# Redesigning a Minibinder for Pcc1, Edit by Edit

The target is the KEOPS complex subunit Pcc1 from Saliphagus.

Target sequence: MTGHERARATIRTAHEDGETIAAAIAPDNTAEMETTVEGREVQTRIARDSTAGLRSTTDDYVVNLAVAIETVALADGTDESEESNDGTTAADDTQS

Starting binder sequence: DEKLIKVGLKFMKFIKEEFSKKFDKKGKEEFKKMMDEFEKELIEFAKNNPNSKDFKIILLQMLIKFRKNLKEFAKKYGVKLDIRKVFAKLHLSN

Here is the predicted structure of the unmutated complex.
């Protein structure tokens, strides 16, 4: 029993496009990791034989996640920067 | 598509700037090779897959795989790399 206990973590993050983020990180996930997507929420469950191993895998996952998030944000920010506050069209009187 | 590639290439530029000096002469040569090969792979992907439905996903997967390869490379040379410093540079430059 004692020698079979595993350290576990669950990481939940929310994204505008959770499916893309989850798909981006999935190939790098190890057998100790399971990622699921429900709408905008990406949930990754990690289990390791030690707390040091769990911390290492968790830290690695967080960096991979950051690569995906930051890349998308910078690409979208370039579009938003071009749009500024005058990105409205002739139909700016439609709705919020 | 082109915006994502530009971000990816800028990411590589700042990786080179942040980490090149941490390696010895042999490490620098291999680091440059690894960076050049991945840059070529990115450009080739964009050229061969314009308007691909999965372009964003595959590009992100390539960047994440490269980050893992970079981590293993640094470990081989006993070098500690903090990729979060690269993210800070990306934000400041944009």
């Amino acid at each position: 029993m004692t020698g079979h206990e595993r350290a576990r973590a669950t990481i939940r993050t929310a994204h505008e496009d959770g499916e893309t983020i989850a798909a981006a990180i999935a190939p790098d996930n190890t057998a100790e990791m399971e990622t699921t997507v429900e709408g905008r929420e990406v949930q990754t469950r990690i289990a390791r034989d030690s707390t040091a191993g769990l911390r290492s895998t968790t830290d690695d996952y967080v960096v991979n996640l950051a690569v995906a998030i930051e890349t998308v944000a910078l690409a979208d920010g370039t579009d938003e920067s071009e749009e500024s506050n005058d990105g409205t069209t002739a139909a700016d009187d439609t709705q919020s | 598509d082109e915006k994502l590639i530009k971000v990816g290439l800028k990411f590589m530029k700042f990786i080179k700037e942040e980490f090149s000096k941490k390696f010895d002469k042999k490490g620098k040569e291999e680091f440059k090779k690894m960076m050049d090969e991945f840059e070529k792979e990115l450009i080739e992907f964009a050229k061969n897959n314009p308007n691909s439905k999965d372009f964003k996903i595959i590009l992100l997967q390539m960047l994440i795989k490269f980050r893992k390869n970079l981590k293993e490379f640094a470990k081989k040379y006993g070098v500690k790399l903090d990729i979060r410093k690269v993210f800070a540079k990306l934000h400041l430059s944009n």

Every structure here is modelled, and every change in binding is a prediction, not a measurement.

## Round 1: Lys3 to Arg

The starting design is the first incumbent. Its Lys3, on the binder's first helix, rests against the target's Ala75 and forms a salt bridge with the target's Asp79. The edit keeps the positive charge but swaps in arginine's larger, flatter head group.

The variant is predicted to bind about as well as the incumbent, which stays in place. Arg3 still touches Ala75 and now hydrogen-bonds to that residue's backbone, but the salt bridge to Asp79 is gone. Elsewhere, the binder's Ile83 loses its contact with the target's Val63. A likely reading is that one polar interaction has replaced another, with little net gain.

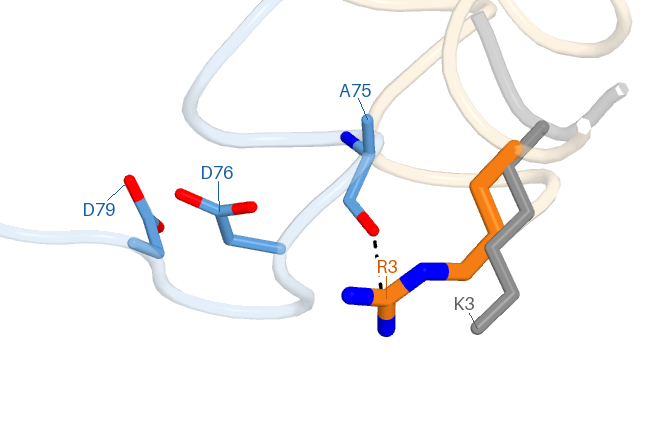
Lys3 to Arg beside the target's Ala75, Asp76 and Asp79, with the old side chain in gray, the new one in orange and the target's residues in blue. The close-ups each come from a single predicted structure, whose polar contacts are dashed; some don't hold up in repeat predictions, and the text doesn't count them.

## Round 2: Ile64 to Asn

Ile64 sits on the binder's third helix, where it nestles among the target's Ala24, Ile25, Asn64 and Val67. The edit replaces a greasy, branched side chain with a polar amide.

This variant is a far poorer predicted binder, and the starting design remains the incumbent. The model doesn't settle on a placement it trusts, so no new contacts can be read. The probable cause is polarity: an amide gives up the nonpolar contact that isoleucine offers to Ala24, Ile25 and Val67.

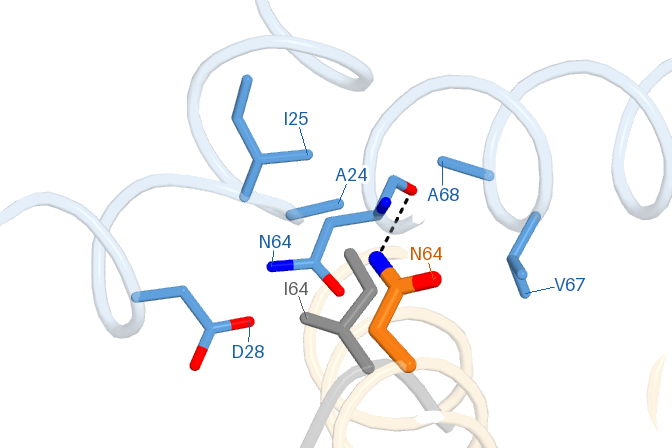
Ile64 to Asn beside the target's Ala24, Ile25, Asn64 and Val67.

## Round 3: Lys68 to Arg

Lys68, also on the third helix, forms a salt bridge with the target's Asp28. As in the first round, the edit exchanges one positive side chain for another.

The variant is expected to be a stronger binder than the incumbent and takes its place, so Arg68 is carried forward. Arg68 keeps the salt bridge to Asp28 and adds a second, to the target's Asp60. Ile83 again loses its contact with Val63, evidently without cancelling the gain. Arginine's broader charged group may simply be better able to serve two acids at once.

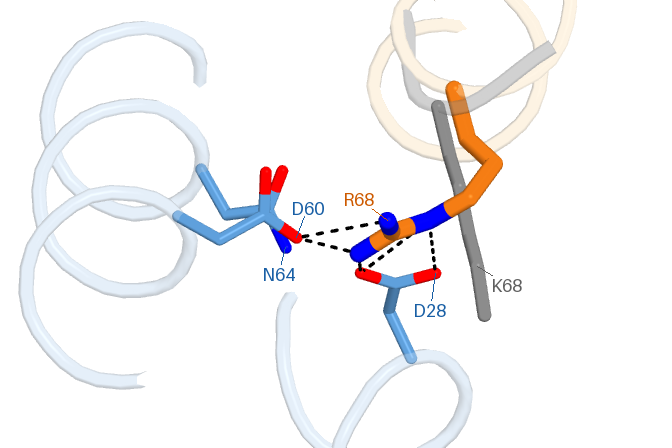
Lys68 to Arg beside the target's Asp28, Asp60 and Asn64.

## Round 4: Phe87 to His

Phe87 lies on the binder's fourth helix and covers the target's Ala66, Val67 and Glu70. Histidine is also aromatic, but it is smaller and much more polar.

The edit makes a far poorer predicted binder, and the incumbent with Arg68 stands. His87 keeps only the contact with Glu70, losing both Ala66 and Val67. Arg68 gains a packing contact with Asp28, which doesn't rescue the design. The likely problem is that a polar ring is a poor partner for the nonpolar part of this surface.

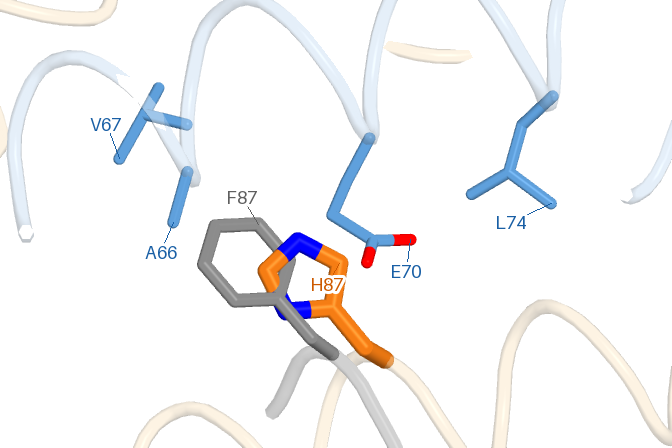
Phe87 to His beside the target's Ala66, Val67 and Glu70.

## Round 5: Lys3 to Arg, a second time

The edit from the first round returns, now in a binder that carries Arg68. Here Lys3 touches the target's Ala75 and Asp79 and holds its salt bridge to Asp79.

Once more the variant is predicted to bind about equally well, and the incumbent is unchanged. Arg3 hydrogen-bonds to the backbone of Ala75 and touches Ala75 and Asp76, while the Asp79 salt bridge disappears. The binder's His91 also loses its hydrogen bond to the target's Glu70. The same trade gives the same result in both backgrounds, which suggests that either positive side chain will do here.

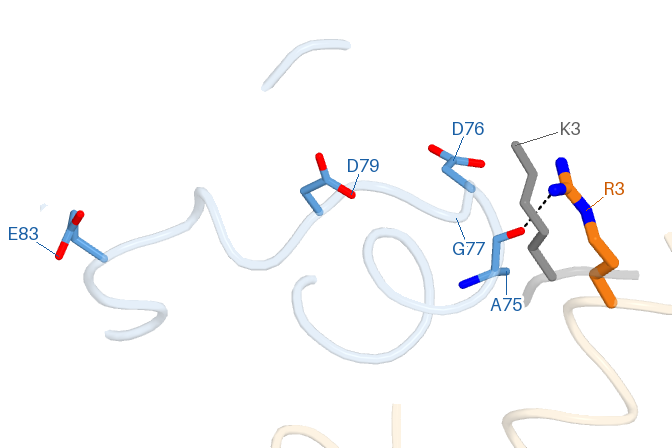
Lys3 to Arg, in the binder carrying Arg68, beside the target's Ala75, Asp76 and Asp79.

## Round 6: Ile57 to Val

Ile57, on the third helix, touches the target's Thr20 and Ala23. Valine is the same kind of side chain, one carbon shorter.

The two designs are predicted to bind about equally, so the incumbent holds. Val57 touches the same two residues, Thr20 and Ala23. Since the nonpolar character and the contacts both survive, the lost carbon probably contributes little.

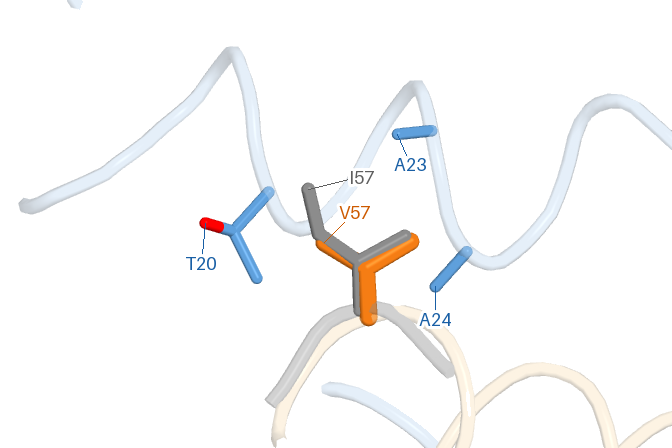
Ile57 to Val beside the target's Thr20, Ala23 and Ala24.

## Round 7: Ile83 to Thr

Ile83 is on the fourth helix, and in the incumbent it only grazes the target's Val63. Threonine has a similar branched shape but carries a hydroxyl.

The variant is expected to be a much weaker binder, and the incumbent stays. Yet Thr83 grazes Val63 just as Ile83 did, so the contacts don't explain so large a drop. The added polarity at a nonpolar position may be to blame, but that remains a guess.

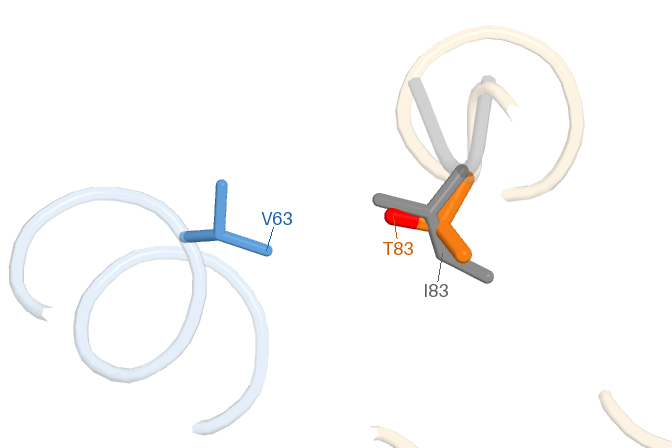
Ile83 to Thr beside the target's Val63.

## Round 8: Lys56 to Asp

Lys56, on the third helix, rests against the target's Thr20. The edit reverses its charge from positive to negative.

The prediction barely shifts: the variant ranks level with the incumbent, which is kept. Asp56 makes only marginal contact with Thr20, while the binder's Phe11 picks up a contact with the target's Val67. Lys56 has no salt bridge in this incumbent, which may be why reversing its charge costs so little.

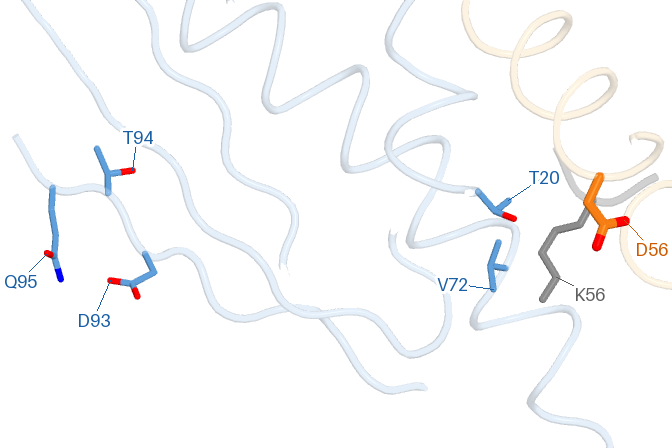
Lys56 to Asp beside the target's Thr20 and Val72.

## Round 9: Ile57 to Pro

Position 57 comes up again, with Ile57 still touching the target's Thr20 and Ala23. Proline is nonpolar too, but it is rigid and cannot supply the backbone hydrogen bond that a residue inside a helix usually makes.

The variant is predicted to bind about as well as the incumbent, which remains. Pro57 keeps Thr20 and loses Ala23. Together with the valine result, this suggests that the contact with Ala23 matters little. The result says nothing certain about folding, and proline in a helix deserves caution.

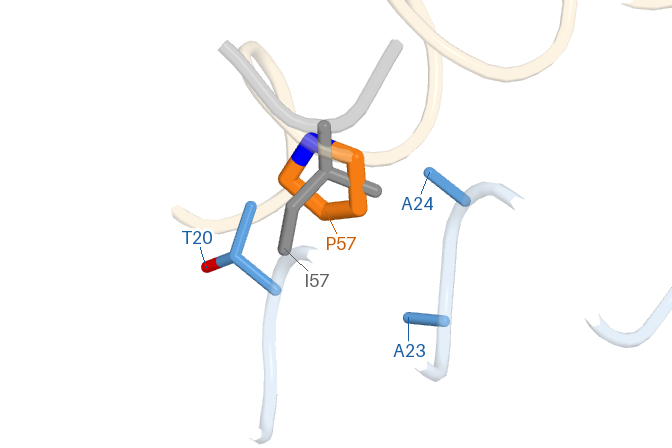
Ile57 to Pro beside the target's Thr20, Ala23 and Ala24.

## Round 10: Leu4 to Tyr

Leu4, on the first helix, touches only the target's Ala75. Tyrosine brings a large aromatic ring with a hydroxyl at its tip.

This edit gives a better predicted binder and becomes part of the incumbent, which now carries Tyr4 and Arg68. Tyr4 reaches the target's Thr71, Val72, Ala75 and Asp76, and hydrogen-bonds to Asp76. Arg68 also gains a packing contact with Asp28. The likely benefit is size combined with mixed chemistry: a ring for the nonpolar surface and a hydroxyl for the acid.

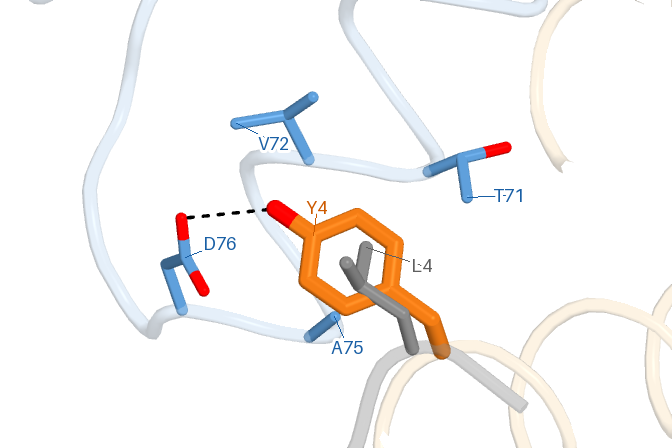
Leu4 to Tyr beside the target's Thr71, Val72, Ala75 and Asp76.

## Round 11: Ile64 to Tyr

Ile64 now touches the target's Asp28 as well as Ala24, Ile25, Asn64 and Val67. The edit is again to tyrosine, this time on the third helix.

The variant is a far poorer predicted binder, leaving the incumbent as it was. Tyr64 touches Ala24, Ile25, Asn64 and Ala68 and hydrogen-bonds to the backbone of Asn64, but it loses Val67 and Asp28. Nearby, Tyr4 gives up Thr71, Arg68 gives up its packing against Asp28, and Lys56 gains Val72. The larger ring probably fits poorly in a space that suits isoleucine, and its new hydrogen bond doesn't make up for that.

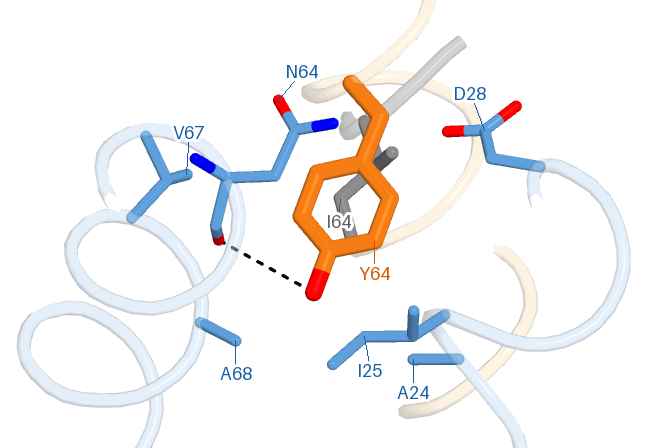
Ile64 to Tyr beside the target's Ala24, Ile25, Asn64 and Val67.

## Round 12: Phe87 to Arg

Phe87 still covers the target's Ala66, Val67 and Glu70. Arginine offers a positive charge close to that glutamate.

The variant is expected to be a weaker binder, so Phe87 stays. Arg87 does form a salt bridge with Glu70, but it loses Ala66 and Val67, and His91 loses its hydrogen bond to Glu70. As with histidine, the likely cost is nonpolar contact, which the new charge pair doesn't repay.

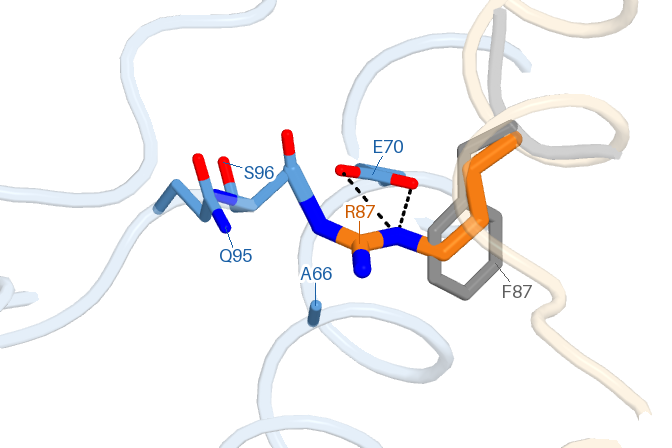
Phe87 to Arg beside the target's Ala66 and Glu70, with the old binder laid onto the new pose.

## Round 13: Leu60 to Glu

Leu60, on the third helix, touches the target's Ala24, Thr71 and Val72. Glutamate replaces its nonpolar side chain with a negatively charged one.

The result is a far poorer predicted binder, and the incumbent is retained. The model offers no trustworthy placement, so the new contacts stay unknown. A charged group is probably a bad match for a mostly nonpolar patch, especially on a target with so many acids of its own.

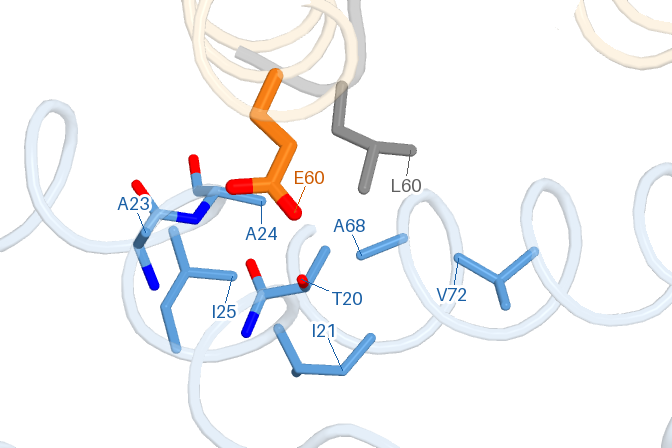
Leu60 to Glu beside the target's Ala24 and Val72, with the variant laid onto the earlier design's pose.

## Round 14: Phe87 to Leu

The incumbent's Phe87 has the same three partners as before: the target's Ala66, Val67 and Glu70. Leucine is nonpolar like phenylalanine, but smaller and not aromatic.

The variant is a better predicted binder and becomes the incumbent, with Leu87 joining Tyr4 and Arg68. Leu87 touches exactly the same three residues, so the contact list doesn't explain the gain. A smaller side chain may fit more comfortably, while keeping the nonpolar character that histidine and arginine lack.

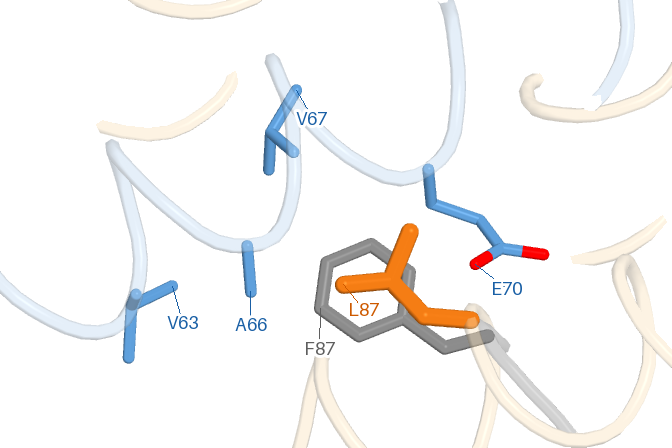
Phe87 to Leu beside the target's Ala66, Val67 and Glu70.

## Round 15: His91 to Arg

His91, on the fourth helix, touches the target's Glu70 and hydrogen-bonds to it. Arginine would meet the same acid with a full positive charge.

The variant is predicted to bind about the same, and the incumbent keeps His91. Arg91 forms a salt bridge with Glu70 in place of the hydrogen bond. Both side chains find a polar way to engage the glutamate, which may be why neither pulls ahead.

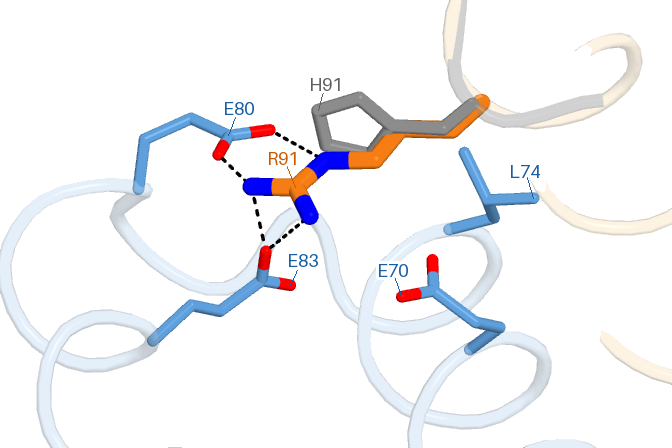
His91 to Arg beside the target's Glu70 and Leu74.

## Round 16: Phe45 to Tyr

Phe45 sits on the binder's second helix and has no steady contact with the target. The edit adds a hydroxyl to its ring.

Predicted binding is essentially unchanged, and the incumbent stands. Tyr45 has no steady target contact either, so there is no direct interaction for the edit to improve or spoil.

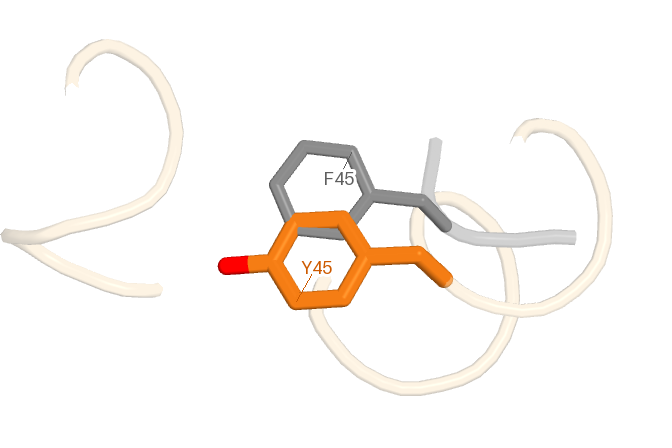
Phe45 to Tyr, with no target residue close enough to be drawn.

## The final design

The best design carries three edits: Leu4 to Tyr, Lys68 to Arg and Phe87 to Leu. It is expected to be a far stronger binder than the starting design.

Final binder sequence: DEKYIKVGLKFMKFIKEEFSKKFDKKGKEEFKKMMDEFEKELIEFAKNNPNSKDFKIILLQMLIKFRRNLKEFAKKYGVKLDIRKVLAKLHLSN

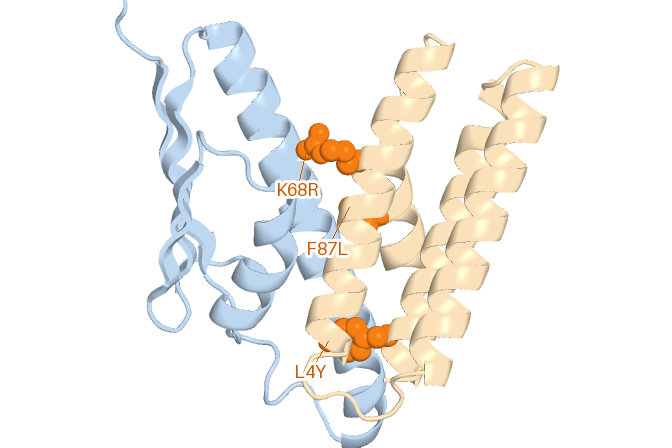
The whole final complex, with the target in pale blue, the binder in pale orange and the side chains that differ from the start as orange spheres.

## What this target wants from a binder

The predictions favor a nonpolar core framed by positive charge. On the third helix, position 64 wants a compact nonpolar side chain: isoleucine outranks both polar asparagine and bulky tyrosine. Position 60 favors leucine over glutamate. On the fourth helix, position 87 wants a nonpolar residue, with leucine ahead of phenylalanine and both ahead of histidine and arginine. Position 83 favors isoleucine over threonine, though the contacts don't show why.

Around that core, the target's acids reward well-placed partners. Arginine at 68 can pair with both Asp28 and Asp60, and tyrosine at 4 combines broad contact with a hydrogen bond to Asp76. Arg67 and Lys71 also form salt bridges with Asp60, but no edit tests them.

Other positions look tolerant. Lysine and arginine are equivalent at 3, as are histidine and arginine at 91, and position 57 accepts valine or even proline. Aspartate at 56 costs little when tested, but in the final model Lys56 forms a salt bridge with Asp76, so lysine is the safer choice there.

Above all, avoid trading nonpolar contact in the core for a polar group or a charge, even when the newcomer finds a hydrogen bond or salt bridge of its own.